The target is a response regulator from Chlorobium.

Target sequence: MTGNPMDCRKKTILVVDDEHDILAMLQRMLEREGYTVWASDNAEKAILIADVHKAHLNLLLTDVQMPGMNGIEMSAVILSESPALRCIYMSGHIPESIAPMGALKEGVNFIRKPFRVSALTEMVNHTLVTPDLPPPPPQ

Starting binder sequence: NALERYLPTYHELLGEEADELGFLPSREQIRELARRFDRKFRGGPTREEIRRLIRDFLRAAMRRAAQ

A model of the two together, with the target as the first chain:
């Protein structure tokens, strides 16, 4: 049972990044902001976590470039079962020609590494306190 | 290599310094820092020597990102 529904800091975030140092940093930073954080270093484990906890998961925060299933592919699987879930994508290196990036907007649901933590936490907070879920899942 | 011998301390200090500076590095920056650690420390670095290397590296990375 959640507490105050207007308190975005009691929200639960699944963070996915195959770089363990980055994953640990993200978890620590978001927990300091008051979020509950579940961490996964691969897409397959992340899908299982999201399925088991779908009723309690509020945000998927994932790196795009991961070995095997990338973050875009992974999010599509998760969103098929949780269409209201909000997503934020991170990337270190995306050539402009890589992907159909039509649903991704930098500063809204996409952030490029390296970044200042305040930029991420502002984006996360804005996403979680905005009641309308405007972007559809990437196709 | 030297990093493997100090890995728990290195990870702890990396997290602390990144958190204190409010900066999340890229994968390539993490890899470069690891290479610098291995080149710089041939003996037993102190905890503070490790912290200084990490902090100086992250500060330089932050300055580049601001350009």
């Amino acid at each position: 049972m959640t507490g105050n529904p207007m308190d975005c800091r009691k929200k639960t975030i699944l963070v996915v990044d195959d770089e363990h140092d980055i994953l640990a940093m993200l978890q620590r930073m978001l927990e300091r902001e008051g979020y509950t954080v579940w961490a996964s270093d691969n897409a397959e484990k992340a899908i299982l976590i999201a399925d088991v906890h779908k009723a309690h998961l509020n945000l998927l925060l994932t790196d795009v470039q991961m070995p095997g299933m990338n973050g875009i592919e992974m999010s599509a699987v998760i969103l098929s079962e949780s269409p209201a879930l909000r997503c934020i994508y991170m990337s270190g290196h995306i050539p402009e020609s890589i992907a159909p990036m039509g649903a991704l907007k930098e500063g809204v649901n996409f952030i490029r590494k390296p970044f200042r933590v305040s930029a991420l936490t502002e984006m996360v907070n804005h996403t979680l306190v905005t009641p309308d879920l405007p972007p559809p899942p990437p196709q | 290599n030297a990093l493997e011998r100090y890995l728990p301390t290195y990870h702890e200090l990396l997290g602390e310094e990144a958190d204190e500076l409010g900066f999340l590095p890229s994968r390539e920056q993490i890899r470069e820092l690891a290479r610098r650690f291995d080149r710089k420390f041939r003996g037993g670095p102190t905890r503070e020597e490790i912290r200084r290397l990490i902090r100086d590296f992250l500060r330089a990375a932050m300055r580049r990102a601001a350009q």

All structures and binding changes here are computed predictions, not measurements.

Round 1. The starting binder is the first template, the best design so far. Its F23 rests on the target's P114 and F115, S26 touches K113, and R27 forms salt bridges with D18, E19 and D63. What follows from F to A at position 23, S to L at 26 and R to N at 27?

Result: The calculation strongly disfavors the trio and finds no reliable binding pose. Losing both an aromatic ring and a positive charge may be responsible, but the mutations cannot be separated.

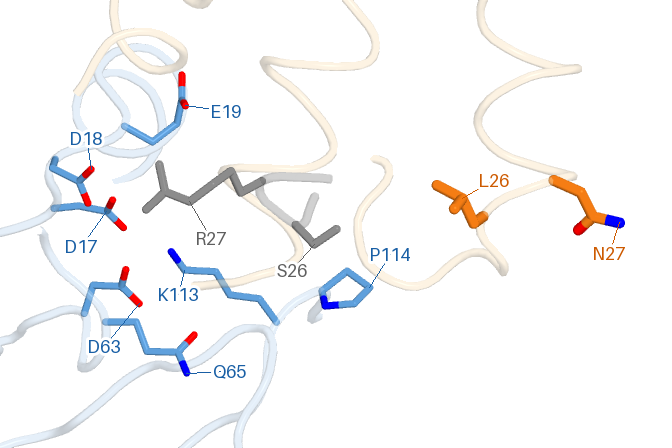
Positions 26 (S to L) and 27 (R to N), overlaid on the template's pose near target D18, E19 and K113, with old side chains gray, new ones orange and target residues blue. The close-ups each come from a single predicted structure, whose polar contacts are dashed; the text follows the consensus of the predictions, so the two can differ.

Round 2. Binder Q29, in helix 2, lies against the target's P114. What does Q to K at position 29 do?

Result: The modelled interface deteriorates. K29 keeps no stable contact, and a long, positive side chain may suit this spot poorly.

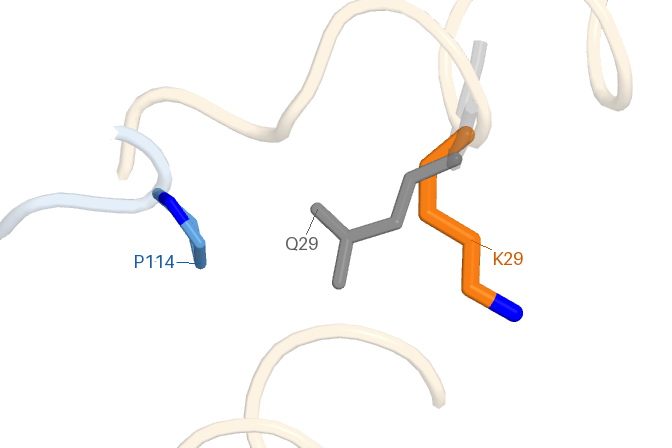
Q to K at position 29, with target P114.

Round 3. Binder I30 touches the target's I22. How does I to L at position 30 fare?

Result: The calculation favors it, and L30 joins the template. Leucine reaches target E19 as well as I22, while binder D19 gains a salt bridge to target R28. Either may contribute.

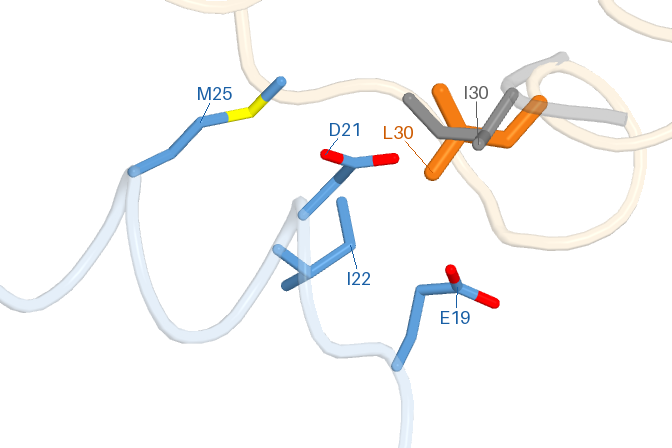
I to L at position 30, with target E19 and I22.

Round 4. Binder D19 pairs with the target's R28 and R32, P25 sits on I22 and M25, and L30 meets E19 and I22. What about D to F at position 19, P to E at 25 and L to N at 30?

Result: Predicted binding diminishes sharply, and no dependable pose emerges. Polar side chains facing the greasy I22 are a plausible cause, though none is tested alone.

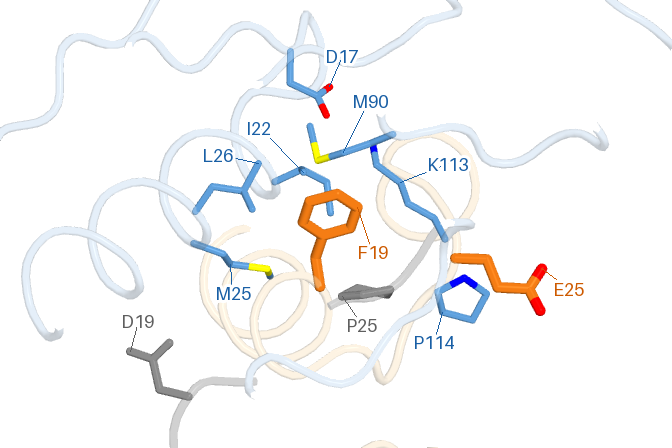
Positions 19 (D to F) and 25 (P to E), overlaid on the template's pose near target I22 and M25.

Round 5. Binder Q29 still leans on target P114. What happens with Q to D at position 29?

Result: The modelled interface improves, and the template takes D29. It only grazes P114, but binder R27 adds a salt bridge to target D17 and a hydrogen bond to Q65's backbone. The benefit may be indirect, through a shorter side chain.

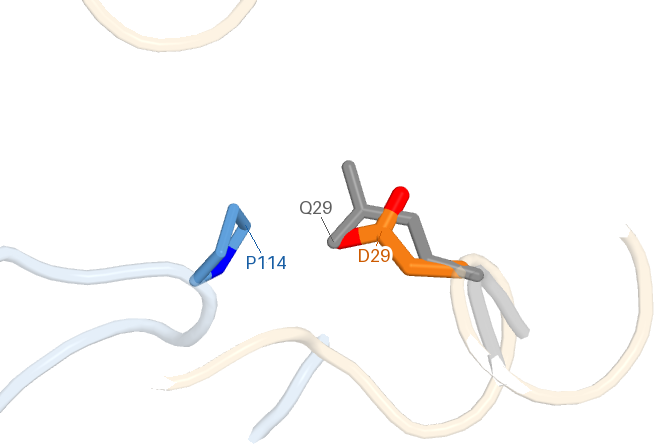
Q to D at position 29, with target P114.

Round 6. Binder D19 pairs with target R28, F23 covers P114 and F115, and S26 touches K113. What comes of D to E at position 19, F to E at 23 and S to A at 26?

Result: The set is heavily disfavored by the calculation, which cannot place the binder with confidence. Putting a charge where a ring met nonpolar residues is one suspect.

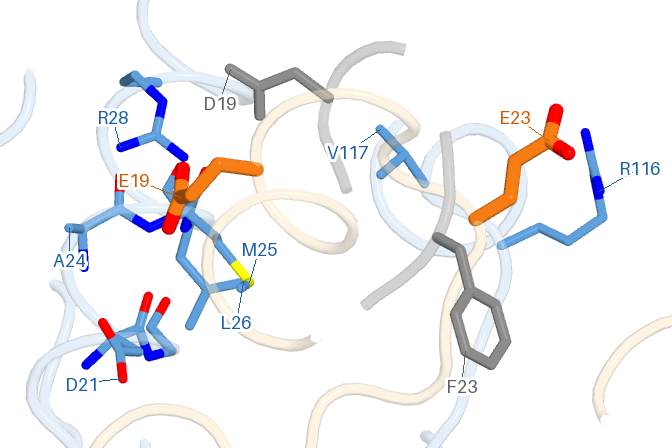
Positions 19 (D to E) and 23 (F to E), overlaid on the template's pose near target R28 and V117.

Round 7. Binder H11, in helix 1, hydrogen-bonds to the target's D21. Does H to R at position 11 matter?

Result: Predicted binding holds level, so H11 stays. Arginine forms a salt bridge with D21, apparently trading one polar link for a comparable one.

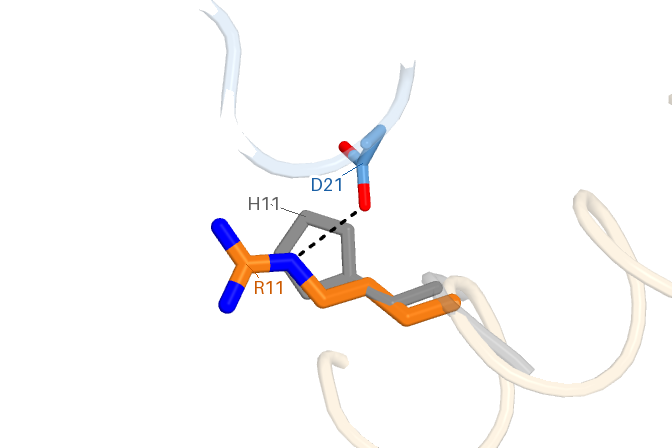
H to R at position 11, with target D21.

Round 8. Binder S26 lies in the loop between helices 1 and 2, against target K113. What is the effect of S to Y at position 26?

Result: The modelled interface deteriorates badly. Y26 meets target G92 and P114 instead, and binder R27 loses its bond to target Q65. The ring probably crowds the loop.

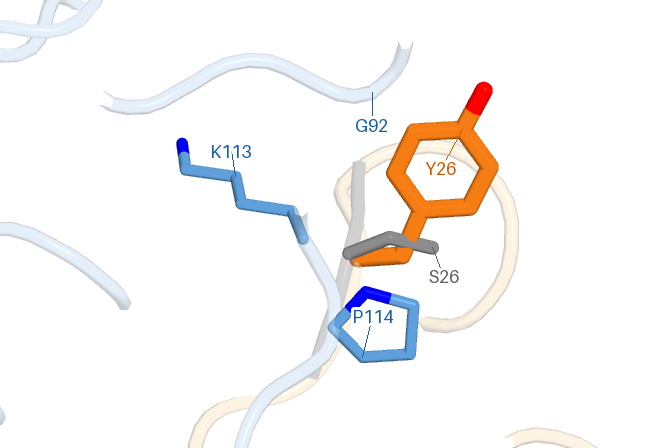
S to Y at position 26, with target G92, K113 and P114.

Round 9. Binder M62, in helix 3, just brushes the target's R116. What does M to A at position 62 change?

Result: The calculation is indifferent, and M62 remains. Alanine is equally peripheral. Binder L21 gains a backbone hydrogen bond to target R116, while R27 loses target D17 and Q65, suggesting those links are dispensable.

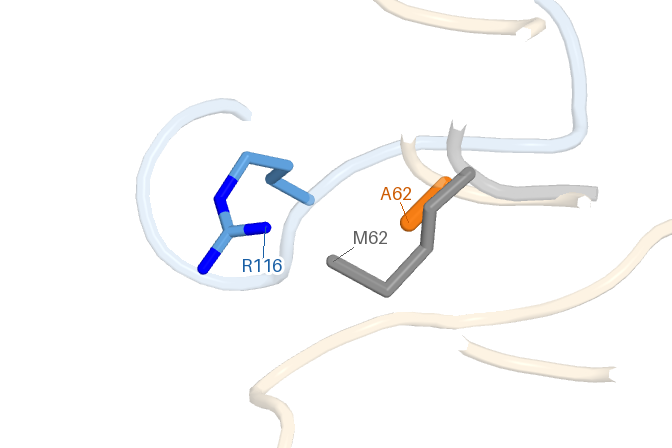
M to A at position 62, with target R116.

Round 10. Binder R27 pairs with the target's D17, D18, E19 and D63 and bonds to Q65's backbone. How does R to L at position 27 fare?

Result: It is predicted to diminish binding. Leucine merely touches target E19, presumably leaving the acidic cluster without a countercharge.

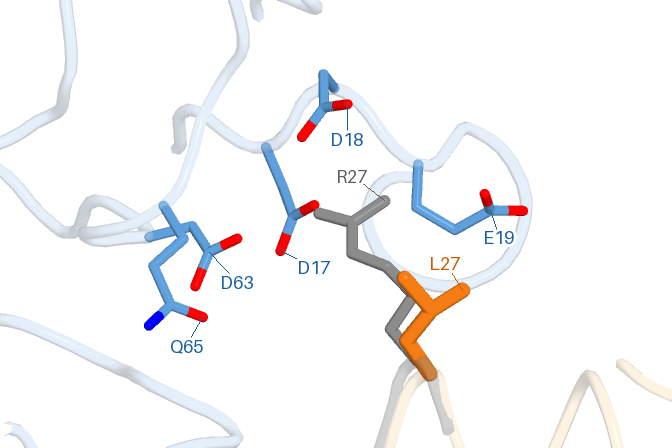
R to L at position 27, with target D17, D18, E19 and D63.

Round 11. Binder H11 bonds to target D21, G15 skims R28, and L53 has no lasting target contact. What follows from H to R at position 11, G to V at 15 and L to F at 53?

Result: The combination is predicted to boost binding, and all three enter the template. R11 pairs with target D21, V15 settles on A24 and M25, and F53 stays off the interface. Since R11 alone is neutral, valine's nonpolar packing is the likeliest source, though it is not isolated.

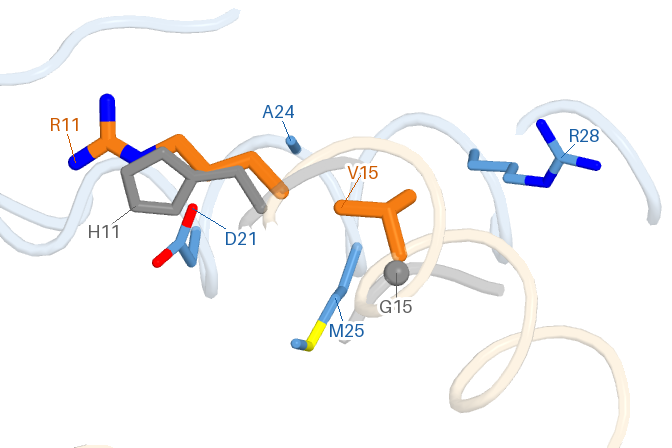
Positions 11 (H to R) and 15 (G to V), with target D21, A24 and M25.

Round 12. Binder D19 forms salt bridges with the target's R28 and R32. What happens with D to L at position 19?

Result: The modelled interface is about as good, and D19 is kept. Leucine lies against target R28, M29 and R32, so packing seems to compensate for the lost charge pairing.

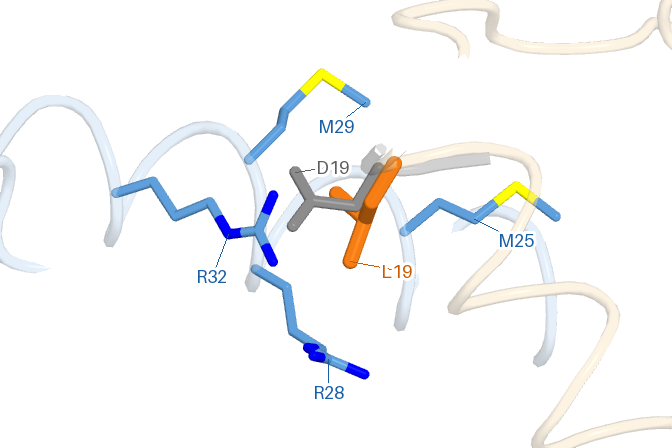
D to L at position 19, with target R28, M29 and R32.

Round 13. Binder R5 makes no consistent target contact. What about R to N at position 5?

Result: Predicted binding barely moves, probably because asparagine also stays clear of the target. The template keeps R5.

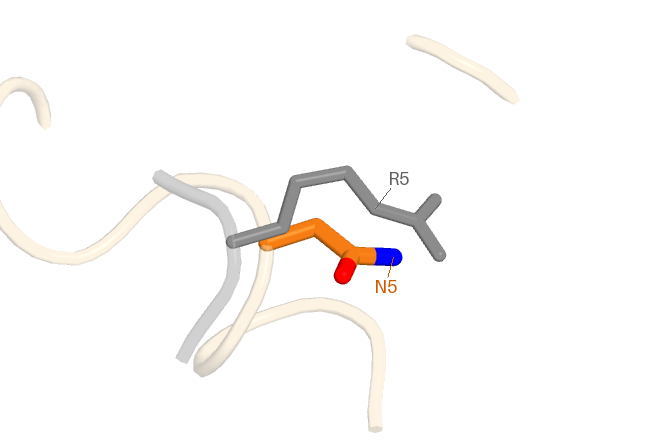
R to N at position 5, with no target residue near enough to draw.

Round 14. Binder A18 sits against the target's M25. What does A to M at position 18 do?

Result: The calculation disfavors it. Methionine touches target D21, I22 and M25, but binder L14 and P25 lose their hold on M25. The extra bulk likely displaces its neighbors.

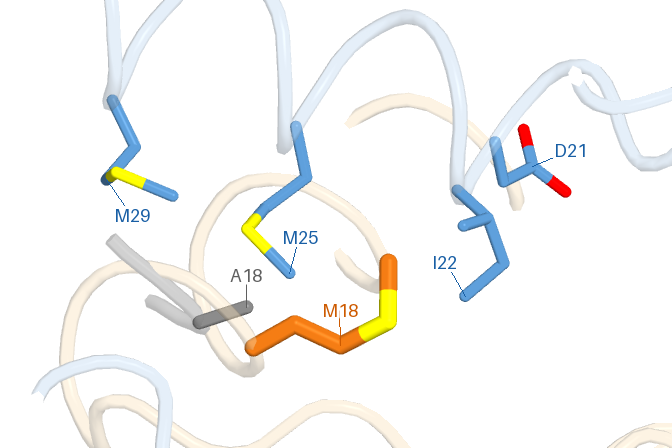
A to M at position 18, with target D21, I22 and M25.

Round 15. Binder L24 nestles among target I22, M25, L26, K113 and F115, L30 touches E19 and I22, and M62 grazes R116. What comes of L to M at position 24, L to I at 30 and M to F at 62?

Result: Predicted binding diminishes steeply. M24 keeps its backbone bond to target F115 but trades K113 for M29, I30 loses E19, and F62 presses on R116. Binder F23 also slips off F115, hinting at a disturbed loop.

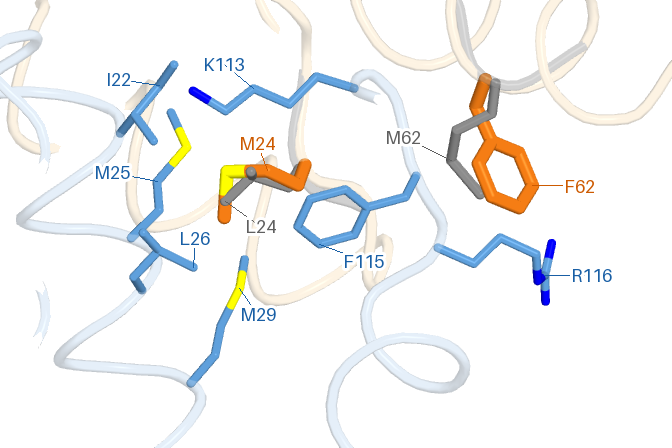
Positions 24 (L to M) and 62 (M to F), with target M29, F115 and R116.

Round 16. Binder L30 meets target E19 and I22. How does L to I at position 30 fare alone?

Result: The calculation sees little difference, and L30 stays. Isoleucine retains only I22, and the contacts do not explain why leucine's earlier advantage fades. The previous round's loss probably involves M24, F62 or both.

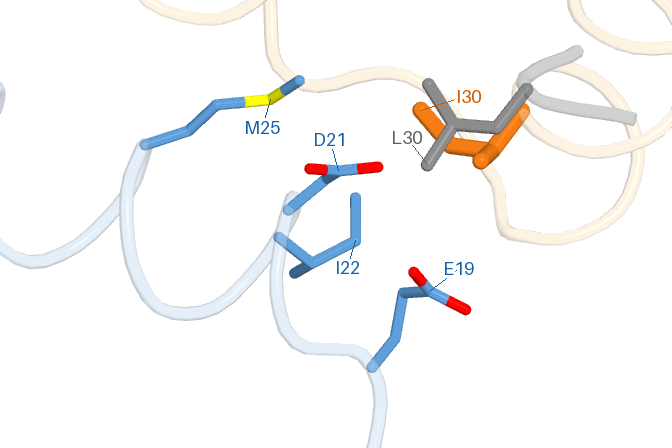
L to I at position 30, with target E19 and I22.

Round 17. Binder D29 hardly reaches target P114. What is the effect of D to N at position 29?

Result: The modelled interface is essentially unchanged, and D29 remains. Asparagine is just as marginal a contact, suggesting that shortness matters more here than negative charge.

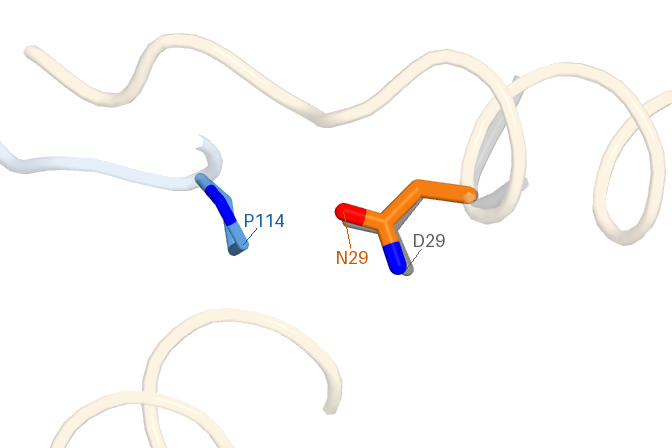
D to N at position 29, with target P114.

Round 18. Binder V15 rests on the target's A24 and M25. What happens with V to W at position 15?

Result: Predicted binding stays about even, so V15 is retained. Tryptophan also touches target H20 and hydrogen-bonds to D21. The site seems to have room for bulk without rewarding it.

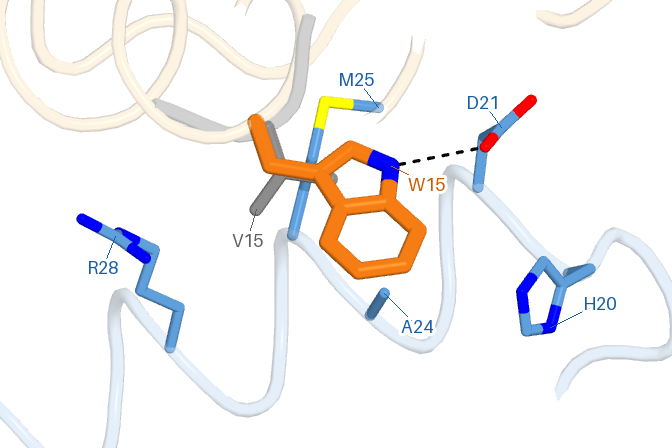
V to W at position 15, with target H20, D21, A24 and M25.

The best design is the template from round 11, carrying R11, V15, D29, L30 and F53. The calculation greatly favors it over the start and models its interface confidently.

Final binder sequence: NALERYLPTYRELLVEEADELGFLPSREDLRELARRFDRKFRGGPTREEIRRFIRDFLRAAMRRAAQ

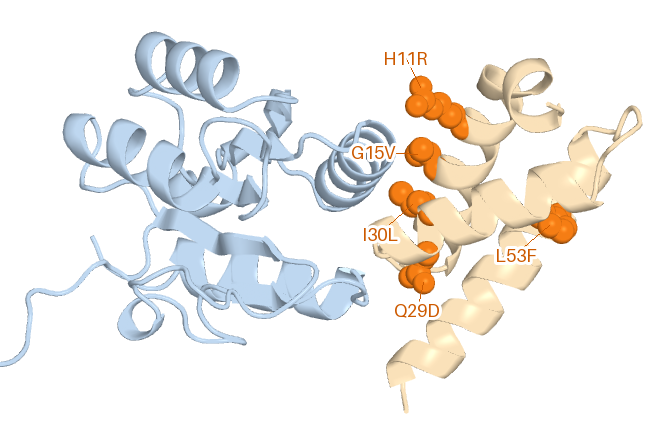
The final complex, with the target pale blue, the binder pale orange and side chains that differ from the start as orange spheres.

The predictions favor nonpolar cover for the target's I22, M25, P114 and F115, supplied by binder L14, A18, F23, L24, P25 and L30, with backbone hydrogen bonds from binder G22 and L24 to target V117 and F115. They also favor arginine at binder position 27, facing the acidic cluster around target D18 and E19, a short polar residue at 29, and probably a hydrophobic one at 15. Position 11 accepts histidine or arginine against target D21, and 19 accepts aspartate or leucine against R28 and R32. The calculation argues against bulk at 18 or 26, lysine at 29 and removing the charge at 27. Replacing F23, L24 or P25 also looks risky, though that evidence comes only from combined mutations.